# Fitting an antibody to an acidic and oily surface

How do you cover a surface where carboxylates sit beside exposed aromatic rings? The acids need polar partners to replace the water they lose, while the rings need close nonpolar company. That is our problem on a barstar domain-containing protein from Lactiplantibacillus, and our binder is an antibody Fv.

Here is the target, possibly one domain of the full protein: MKKNTISYVDKVELVSLKERLNDLNYFVVTIPGKKICTFRQYLNFMGKKFKMPDYAGFAAYSDWMTDLSWIPNQKIAVIINEYGRFMNKKPKLKSLIMDSFEDDILPFWEKDVVQFMVGGKPRIFEVYIVK

And here is the starting antibody: VH: EVQLVESGGGLVQPGGSLRLSCAASGFTISSAFIHWVRQSPGKGLEWVARIDPYNGNTRYADSVKGRFTISADTSKNTAYLQMNSLRAEDTAIYYCSRHNKLGYYYFDYWGQGTLVTVSS VL: DIQMTQSPILLSASVGDRVTITCRASQDIFNDLAWYQQRTNGSPRLLIYSASTLQSGVPSRFSGSRSGTDFTLTISSLQPEDEADYYCQQYFYPVTTFGAGTKVEIK

A model of the two together, with the target as the first chain:
Amino acid sequence: MKKNTISYVDKVELVSLKERLNDLNYFVVTIPGKKICTFRQYLNFMGKKFKMPDYAGFAAYSDWMTDLSWIPNQKIAVIINEYGRFMNKKPKLKSLIMDSFEDDILPFWEKDVVQFMVGGKPRIFEVYIVK
Amino acid sequence: EVQLVESGGGLVQPGGSLRLSCAASGFTISSAFIHWVRQSPGKGLEWVARIDPYNGNTRYADSVKGRFTISADTSKNTAYLQMNSLRAEDTAIYYCSRHNKLGYYYFDYWGQGTLVTVSS
Amino acid sequence: DIQMTQSPILLSASVGDRVTITCRASQDIFNDLAWYQQRTNGSPRLLIYSASTLQSGVPSRFSGSRSGTDFTLTISSLQPEDEADYYCQQYFYPVTTFGAGTKVEIK
């Protein structure tokens, strides 16, 4: 039941989803999928939205996504709008991003954080895909 | 002047334990990531572990997960590597290195290294 | 893990020679590559980061370049103090990896 997952959401439900997430004090990042065409655009967007100290490369991005100590929220959501357009010309890099959520970021915040961070506590971290 | 000084290396039998220290001066370790990188004739340079001393967040290479623990004491400006269940393949010179948090994952300063030999 | 293949393993050259060392990544790492120098009995010293950016205090005879997944370190005029081992490092992927090294000897 309580697992950090990637979920599909219909576009008509997006407004109510965003209202619910806001009411529950989620830190919410909404990716404009049709505007993110390159890996550099992705890293820059996420670095700015997550207020990362640096986001020049994927390793730095990955480190900071499993740190987030400057974000006090215990619940985090990433919404990817226009998923079909999101990096659609770079399928290998699109897969790298989505695999990073599924295999690294979501499990870290669900459970691994207690092993790797002194005083680390699990967070709710949800990813929503919108067509 | 940024300096990193490793200590605590030595000869140890397989299955044994050692604790390495990395004393930093010229900067506050909580302003950077501190890494351990080892060098051996068989495997060359190999990243081992890193810590963010500000919040205690750690990462480990698969080859050392569950056996090694990286830690830091910011009041002593020092990082540590506790090595347990040592194996012959852990024989190497162990360097600590600095990764500036506002930069990429490259290492701008390295210590002089401390030798760990795991042998019967 | 990303494999970094360096060549040559050993390079013998005269003072004043132009020296080129190559490093090939097994996957695209963009410009996230660093070069290090290690003299006998010394620690690694950062020379170049971001494939081509010279670290402060490094002589201008050192330069780096990228063509796809192939990276080069060039010493435009080899000096006696350049006798060392040279390593590349990729830092695009979270588990950073190093090349096996190139020994540069003065003949």

Numbering runs sequentially along each chain rather than following an antibody scheme. Residues marked heavy or light belong to the antibody. Every structure and binding outcome here is a computed prediction, and none has been measured.

At the start, heavy R50, R59 and Y105 converge on target D63, heavy F33 and K101 lie against target W64, and CDR-H2 reaches target F116 and M117. The light chain covers target F39, F58, L93 and L96. We compare each variant with the baseline, the best design so far.

## 1. Heavy R59→Y + heavy K101→V

This variant ranks far lower, so we keep the starting design. Heavy R59 in CDR-H2 offers target D63 a salt bridge and target T66 a hydrogen bond, while heavy K101 in CDR-H3 rests on target W64. The variant has no reliable pose to inspect, but removing positive charges beside an acidic surface is a plausible cost.

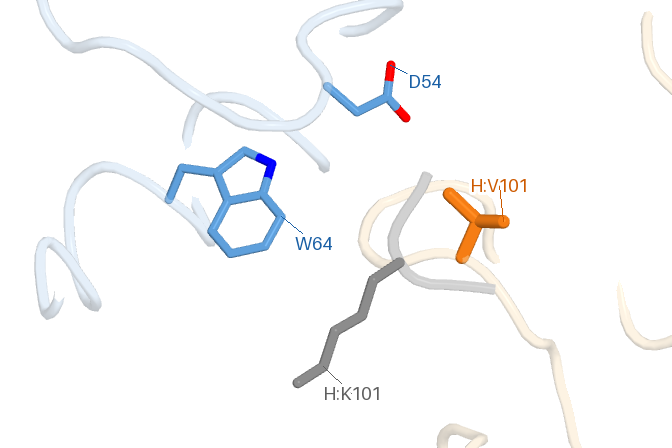
Heavy K101→V near target D54 and W64, with the old side chain gray, the new one orange and target residues blue. Here and below, any dashes link polar atoms that lie close in one sampled model; the text counts only contacts that most of the models share.

## 2. Heavy D52→S + light Y93→H

The pair ranks far higher, and both changes enter the baseline. Heavy D52 in CDR-H2 puts a negative charge near target D67; serine makes no lasting contact, but presumably relieves the repulsion. In CDR-L3, light 93 trades target L96 for F58. Elsewhere, heavy Y54 meets target W64, heavy K65 meets target F116, and heavy R59 adds a salt bridge to target D104. We cannot divide the credit between the changes.

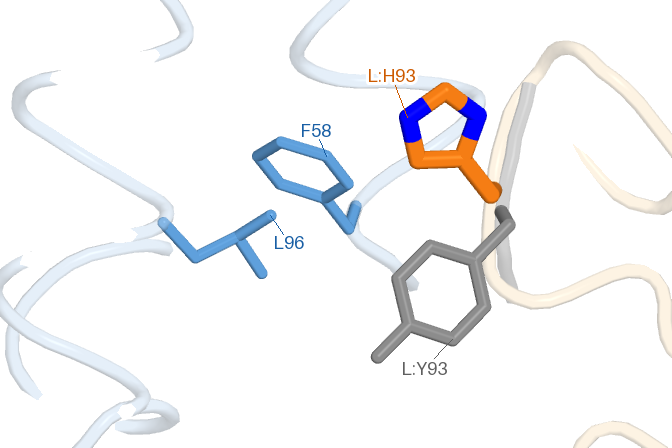
Light Y93→H with target F58 and L96.

## 3. Heavy Y54→W + light F92→L

Here the design ranks far lower, and the baseline stands. Tryptophan at heavy 54 keeps target W64 and adds P53. Leucine at light 92 holds target F58, L96 and the backbone bond to A59, but loses the F39 contact that phenylalanine makes. Heavy N57 and T58 also lose hydrogen bonds to the target backbone, so perhaps the bulkier ring unsettles CDR-H2.

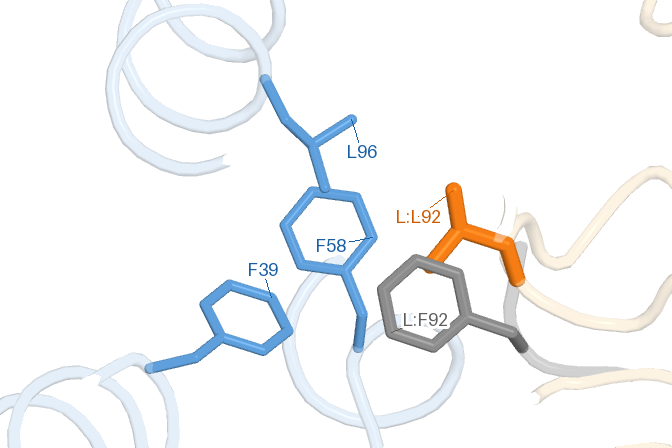
Light F92→L among target F39, F58 and L96.

## 4. Heavy G56→D + light Y91→F

This one ranks lower and is set aside. Heavy G56 in CDR-H2 only grazes target F116, M117 and V118, and aspartate finds no stable partner. Light 91 in CDR-L3 goes from brushing target A59 to resting against it, but the overall pose changes. A carboxylate may suit that oily loop poorly, or the antibody may need glycine's flexibility.

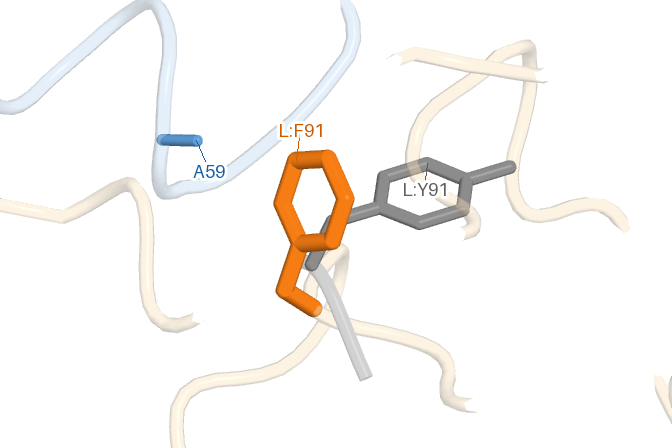
Light Y91→F beside target A59.

## 5. Heavy R59→T + heavy Y104→K

We drop both changes, because the variant ranks far lower. Heavy R59 pairs with target D63 and D104 and bonds to the S62 backbone; short, neutral threonine scarcely reaches D63. Lysine at heavy 104 keeps tyrosine's contact with target A56, while light H93 loses target F58. The missing salt bridges are the likeliest explanation, and a positive charge elsewhere apparently does not replace them.

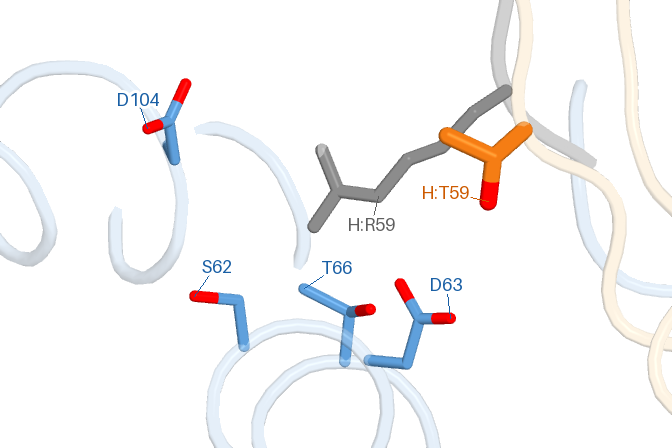
Heavy R59→T with target S62, D63, T66 and D104.

## 6. Heavy G103→T + heavy Y105→M

These CDR-H3 changes rank far lower and go no further. Glycine at heavy 103 skims target D54 and A60, and threonine skims only D54. Heavy Y105 lies against target A59 and D63 and hydrogen-bonds to the latter, whereas methionine keeps just A59. Its side chain has no donor for the carboxylate, which may be the trouble.

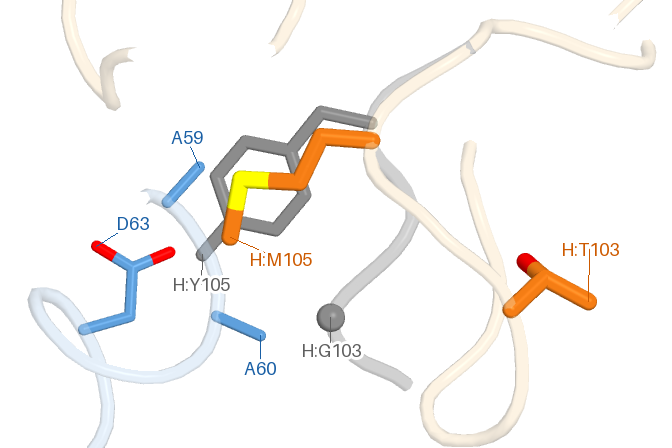
Heavy G103→T + heavy Y105→M near target A59, A60 and D63, with the old binder laid onto the new pose.

## 7. Heavy N57→Y + light Y91→I

The result ranks far lower, leaving the baseline as it is. Heavy N57 hydrogen-bonds to target T66, backbone included, and touches F108 and M117. Tyrosine leans on target T66, F108 and F116 without those bonds. Light 91 stays marginal to target A59. Heavy N55 gains contact with target D67, but heavy T58 loses a bond to target F116, heavy K65 leaves that residue, and heavy Y104 leaves target A56. Aromatic bulk seems a poor substitute for well-placed hydrogen bonds.

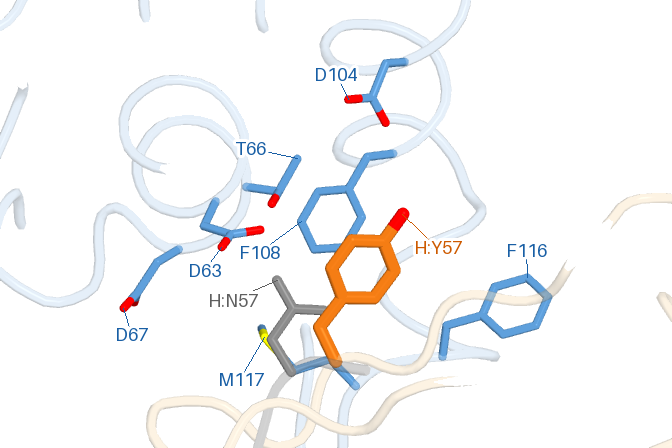
Heavy N57→Y amid target D63, T66, D67, D104, F108, F116 and M117.

## 8. Heavy N55→R + light F92→D

This combination ranks far lower and is discarded. In a different pose, heavy 55 leaves target M117 to touch P107 and form a salt bridge with E110. Light D92 bonds to the target F58 backbone, giving up phenylalanine's nonpolar contacts with F39, F58 and L96. The new salt bridge probably cannot pay for abandoning that patch.

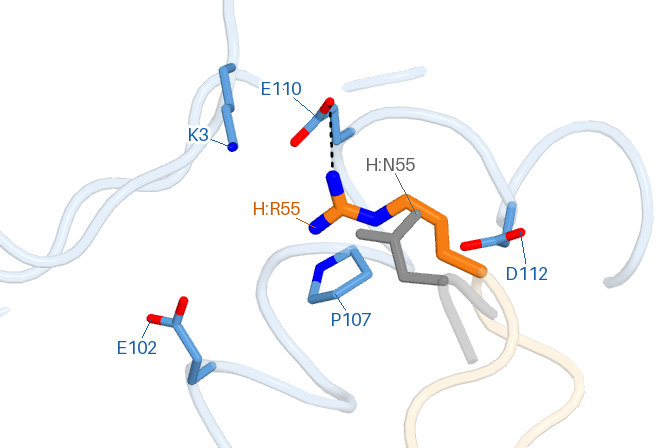
Heavy N55→R with target K3, E102, P107, E110 and D112, the old binder laid onto the new pose.

## 9. Heavy F33→L + heavy T58→V

The baseline stays, since this variant ranks lower. In CDR-H1, heavy F33 rests on target W64, whereas leucine merely brushes D63. Heavy T58 hydrogen-bonds to the target F116 backbone; valine, similar in shape but lacking the hydroxyl, simply touches F116. Heavy N55 gains contact with target D67, and heavy K65 loses target F116. Either the lost ring or the lost bonds could be responsible.

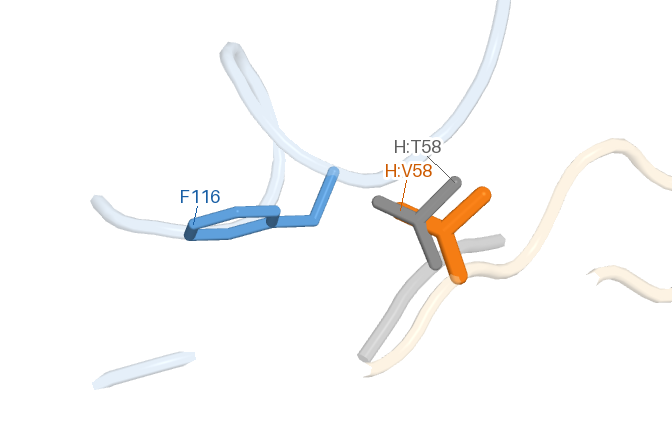
Heavy T58→V beside target F116.

## 10. Heavy S31→N + heavy Y105→R

This variant ranks higher, and we carry both changes into the baseline. Heavy 31 in CDR-H1 has no persistent target contact before or after. At heavy 105, arginine replaces tyrosine's hydrogen bond to target D63 with a salt bridge and rests on A60 instead of A59. Charge pairing is the natural explanation, although an indirect effect of heavy N31 remains possible.

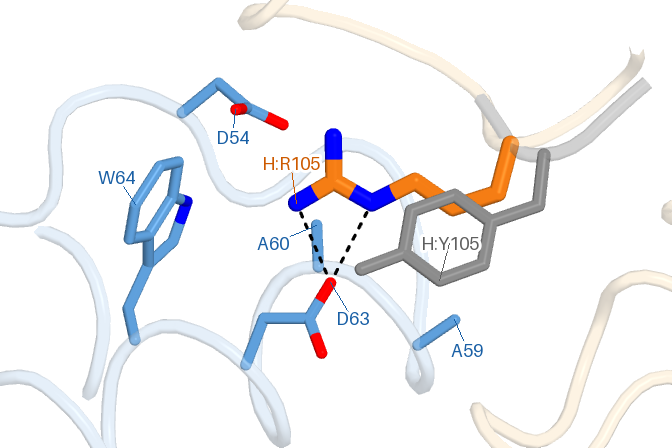
Heavy Y105→R with target D54, A59, A60, D63 and W64.

## 11. Heavy R105→Y + light F30→Y

Against our new baseline, this ranks far lower and is not kept. Heavy Y105 touches target A59, A60 and D63, but offers D63 a hydrogen bond in place of the salt bridge. In CDR-L1, light 30 keeps target L93 and loses F39, perhaps because the added hydroxyl fits that nonpolar spot badly. Both changes could contribute.

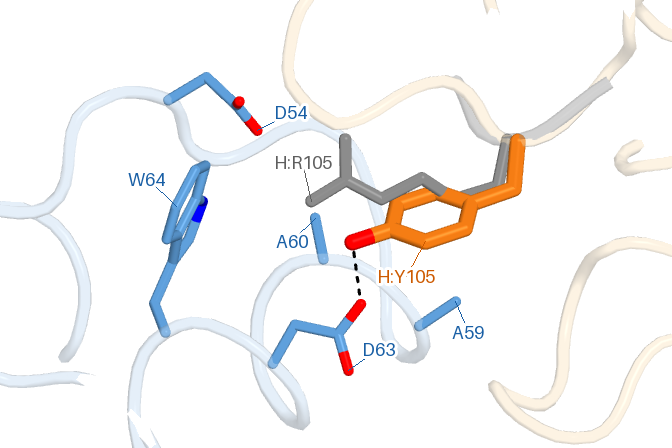
Heavy R105→Y with target D54, A59, A60, D63 and W64.

## 12. Heavy N55→W + light F30→I

The variant ranks far lower, and neither change survives. In the baseline, heavy N55 hydrogen-bonds to target D67 and touches M117, while light F30 covers target F39 and L93. No trustworthy pose emerges for the variant, so we can only suspect that tryptophan crowds the site or that isoleucine lacks the ring's reach.

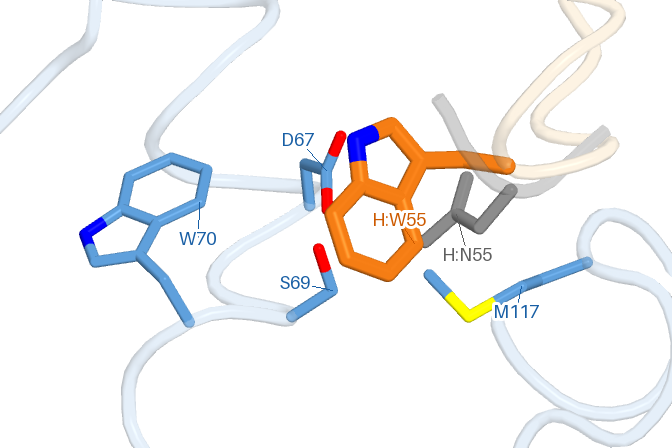
Heavy N55→W near target D67, S69, W70 and M117, with the variant laid onto the earlier design's pose.

## 13. Heavy R105→Y + light H93→Y

Restoring these starting residues ranks far lower, so the baseline holds. Heavy 105 again exchanges its salt bridge with target D63 for a hydrogen bond, and moves from A60 to A59. Light Y93 keeps target F58 and adds L96, yet light F30 loses target F39 and heavy L102 loses target P53. As in variant 11, the salt bridge and light F30's hold on target F39 vanish together, so we cannot separate their effects.

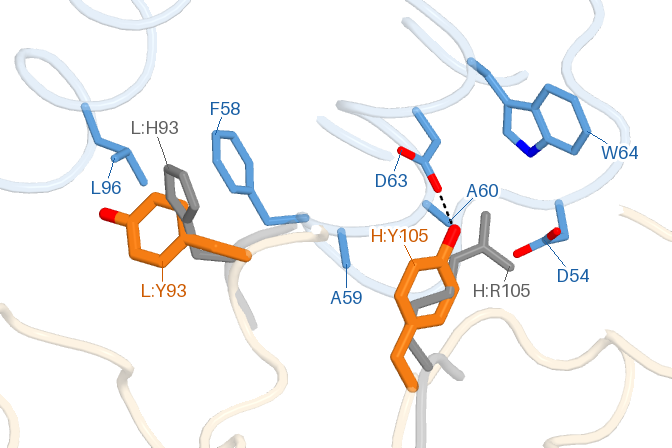
Heavy R105→Y + light H93→Y with target D54, F58, A59, A60, D63, W64 and L96.

## 14. Heavy Y54→V + light Y91→V

With these valines the design ranks far lower, and we keep the tyrosines. Heavy Y54 normally lies against target W64, while light Y91 only just reaches target A59. The pose is too uncertain to show new contacts. Valine may be too short for target W64, or light Y91 may help shape the antibody's own loops.

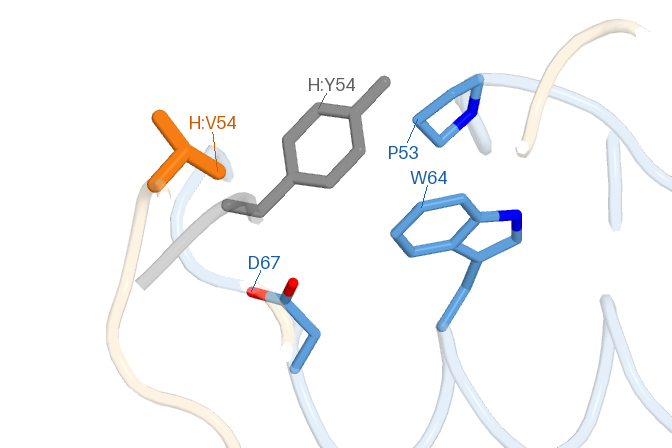
Heavy Y54→V near target P53, W64 and D67, with the variant laid onto the earlier design's pose.

## 15. Heavy R50→K + light P94→Y

This pair ranks far lower, and the baseline is unchanged. Heavy R50 in CDR-H2 forms a salt bridge with target D63, and light P94 in CDR-L3 nestles against target A59 and S62. The variant yields no dependable pose. Lysine keeps the charge but not arginine's flat, forked tip, and tyrosine replaces a rigid, compact residue with a large one. Either might disturb the fit.

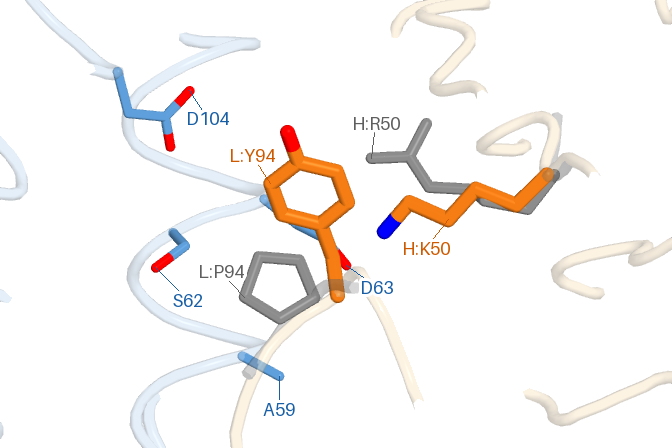
Light P94→Y + heavy R50→K near target A59, S62, D63 and D104, with the variant laid onto the earlier design's pose.

## What this target asks for

The best design overall is variant 10, carrying heavy S31→N + heavy D52→S + heavy Y105→R + light Y93→H. It ranks far higher than the start, and its interface is confidently predicted.

Here is its sequence: VH: EVQLVESGGGLVQPGGSLRLSCAASGFTISNAFIHWVRQSPGKGLEWVARISPYNGNTRYADSVKGRFTISADTSKNTAYLQMNSLRAEDTAIYYCSRHNKLGYRYFDYWGQGTLVTVSS VL: DIQMTQSPILLSASVGDRVTITCRASQDIFNDLAWYQQRTNGSPRLLIYSASTLQSGVPSRFSGSRSGTDFTLTISSLQPEDEADYYCQQYFHPVTTFGAGTKVEIK

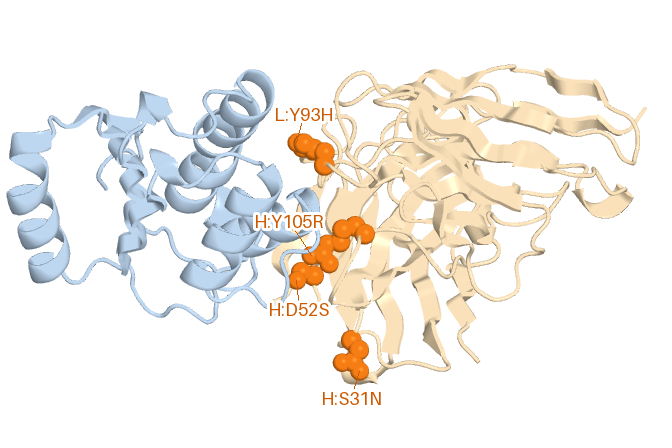
The whole final complex, with the target pale blue, the binder pale orange and side chains that differ from the start as orange spheres.

Our changes all come in pairs, so preferences at single positions are inferences. The predictions favor arginines at heavy 50, 59 and 105 around target D63, with heavy R59 also reaching target D104. Near target D67, they favor a small neutral residue at heavy 52. Compact polar residues suit the rest of that stretch: heavy N55 bonds to target D67, heavy N57 to target T66, and heavy T58 to the target F116 backbone.

The nonpolar patches appear to want fitted rings: heavy F33 and Y54 on target W64, light F30 on target F39 and L93, and light F92 on target F39, F58 and L96. Light H93 and P94 complete that side.

The predictions argue against acids facing the target's carboxylates or oily patches, against shrinking those rings, and against bulky replacements in CDR-H2. Above all, they favor keeping the arginines around target D63 and the hydrogen bonds to the target's backbone.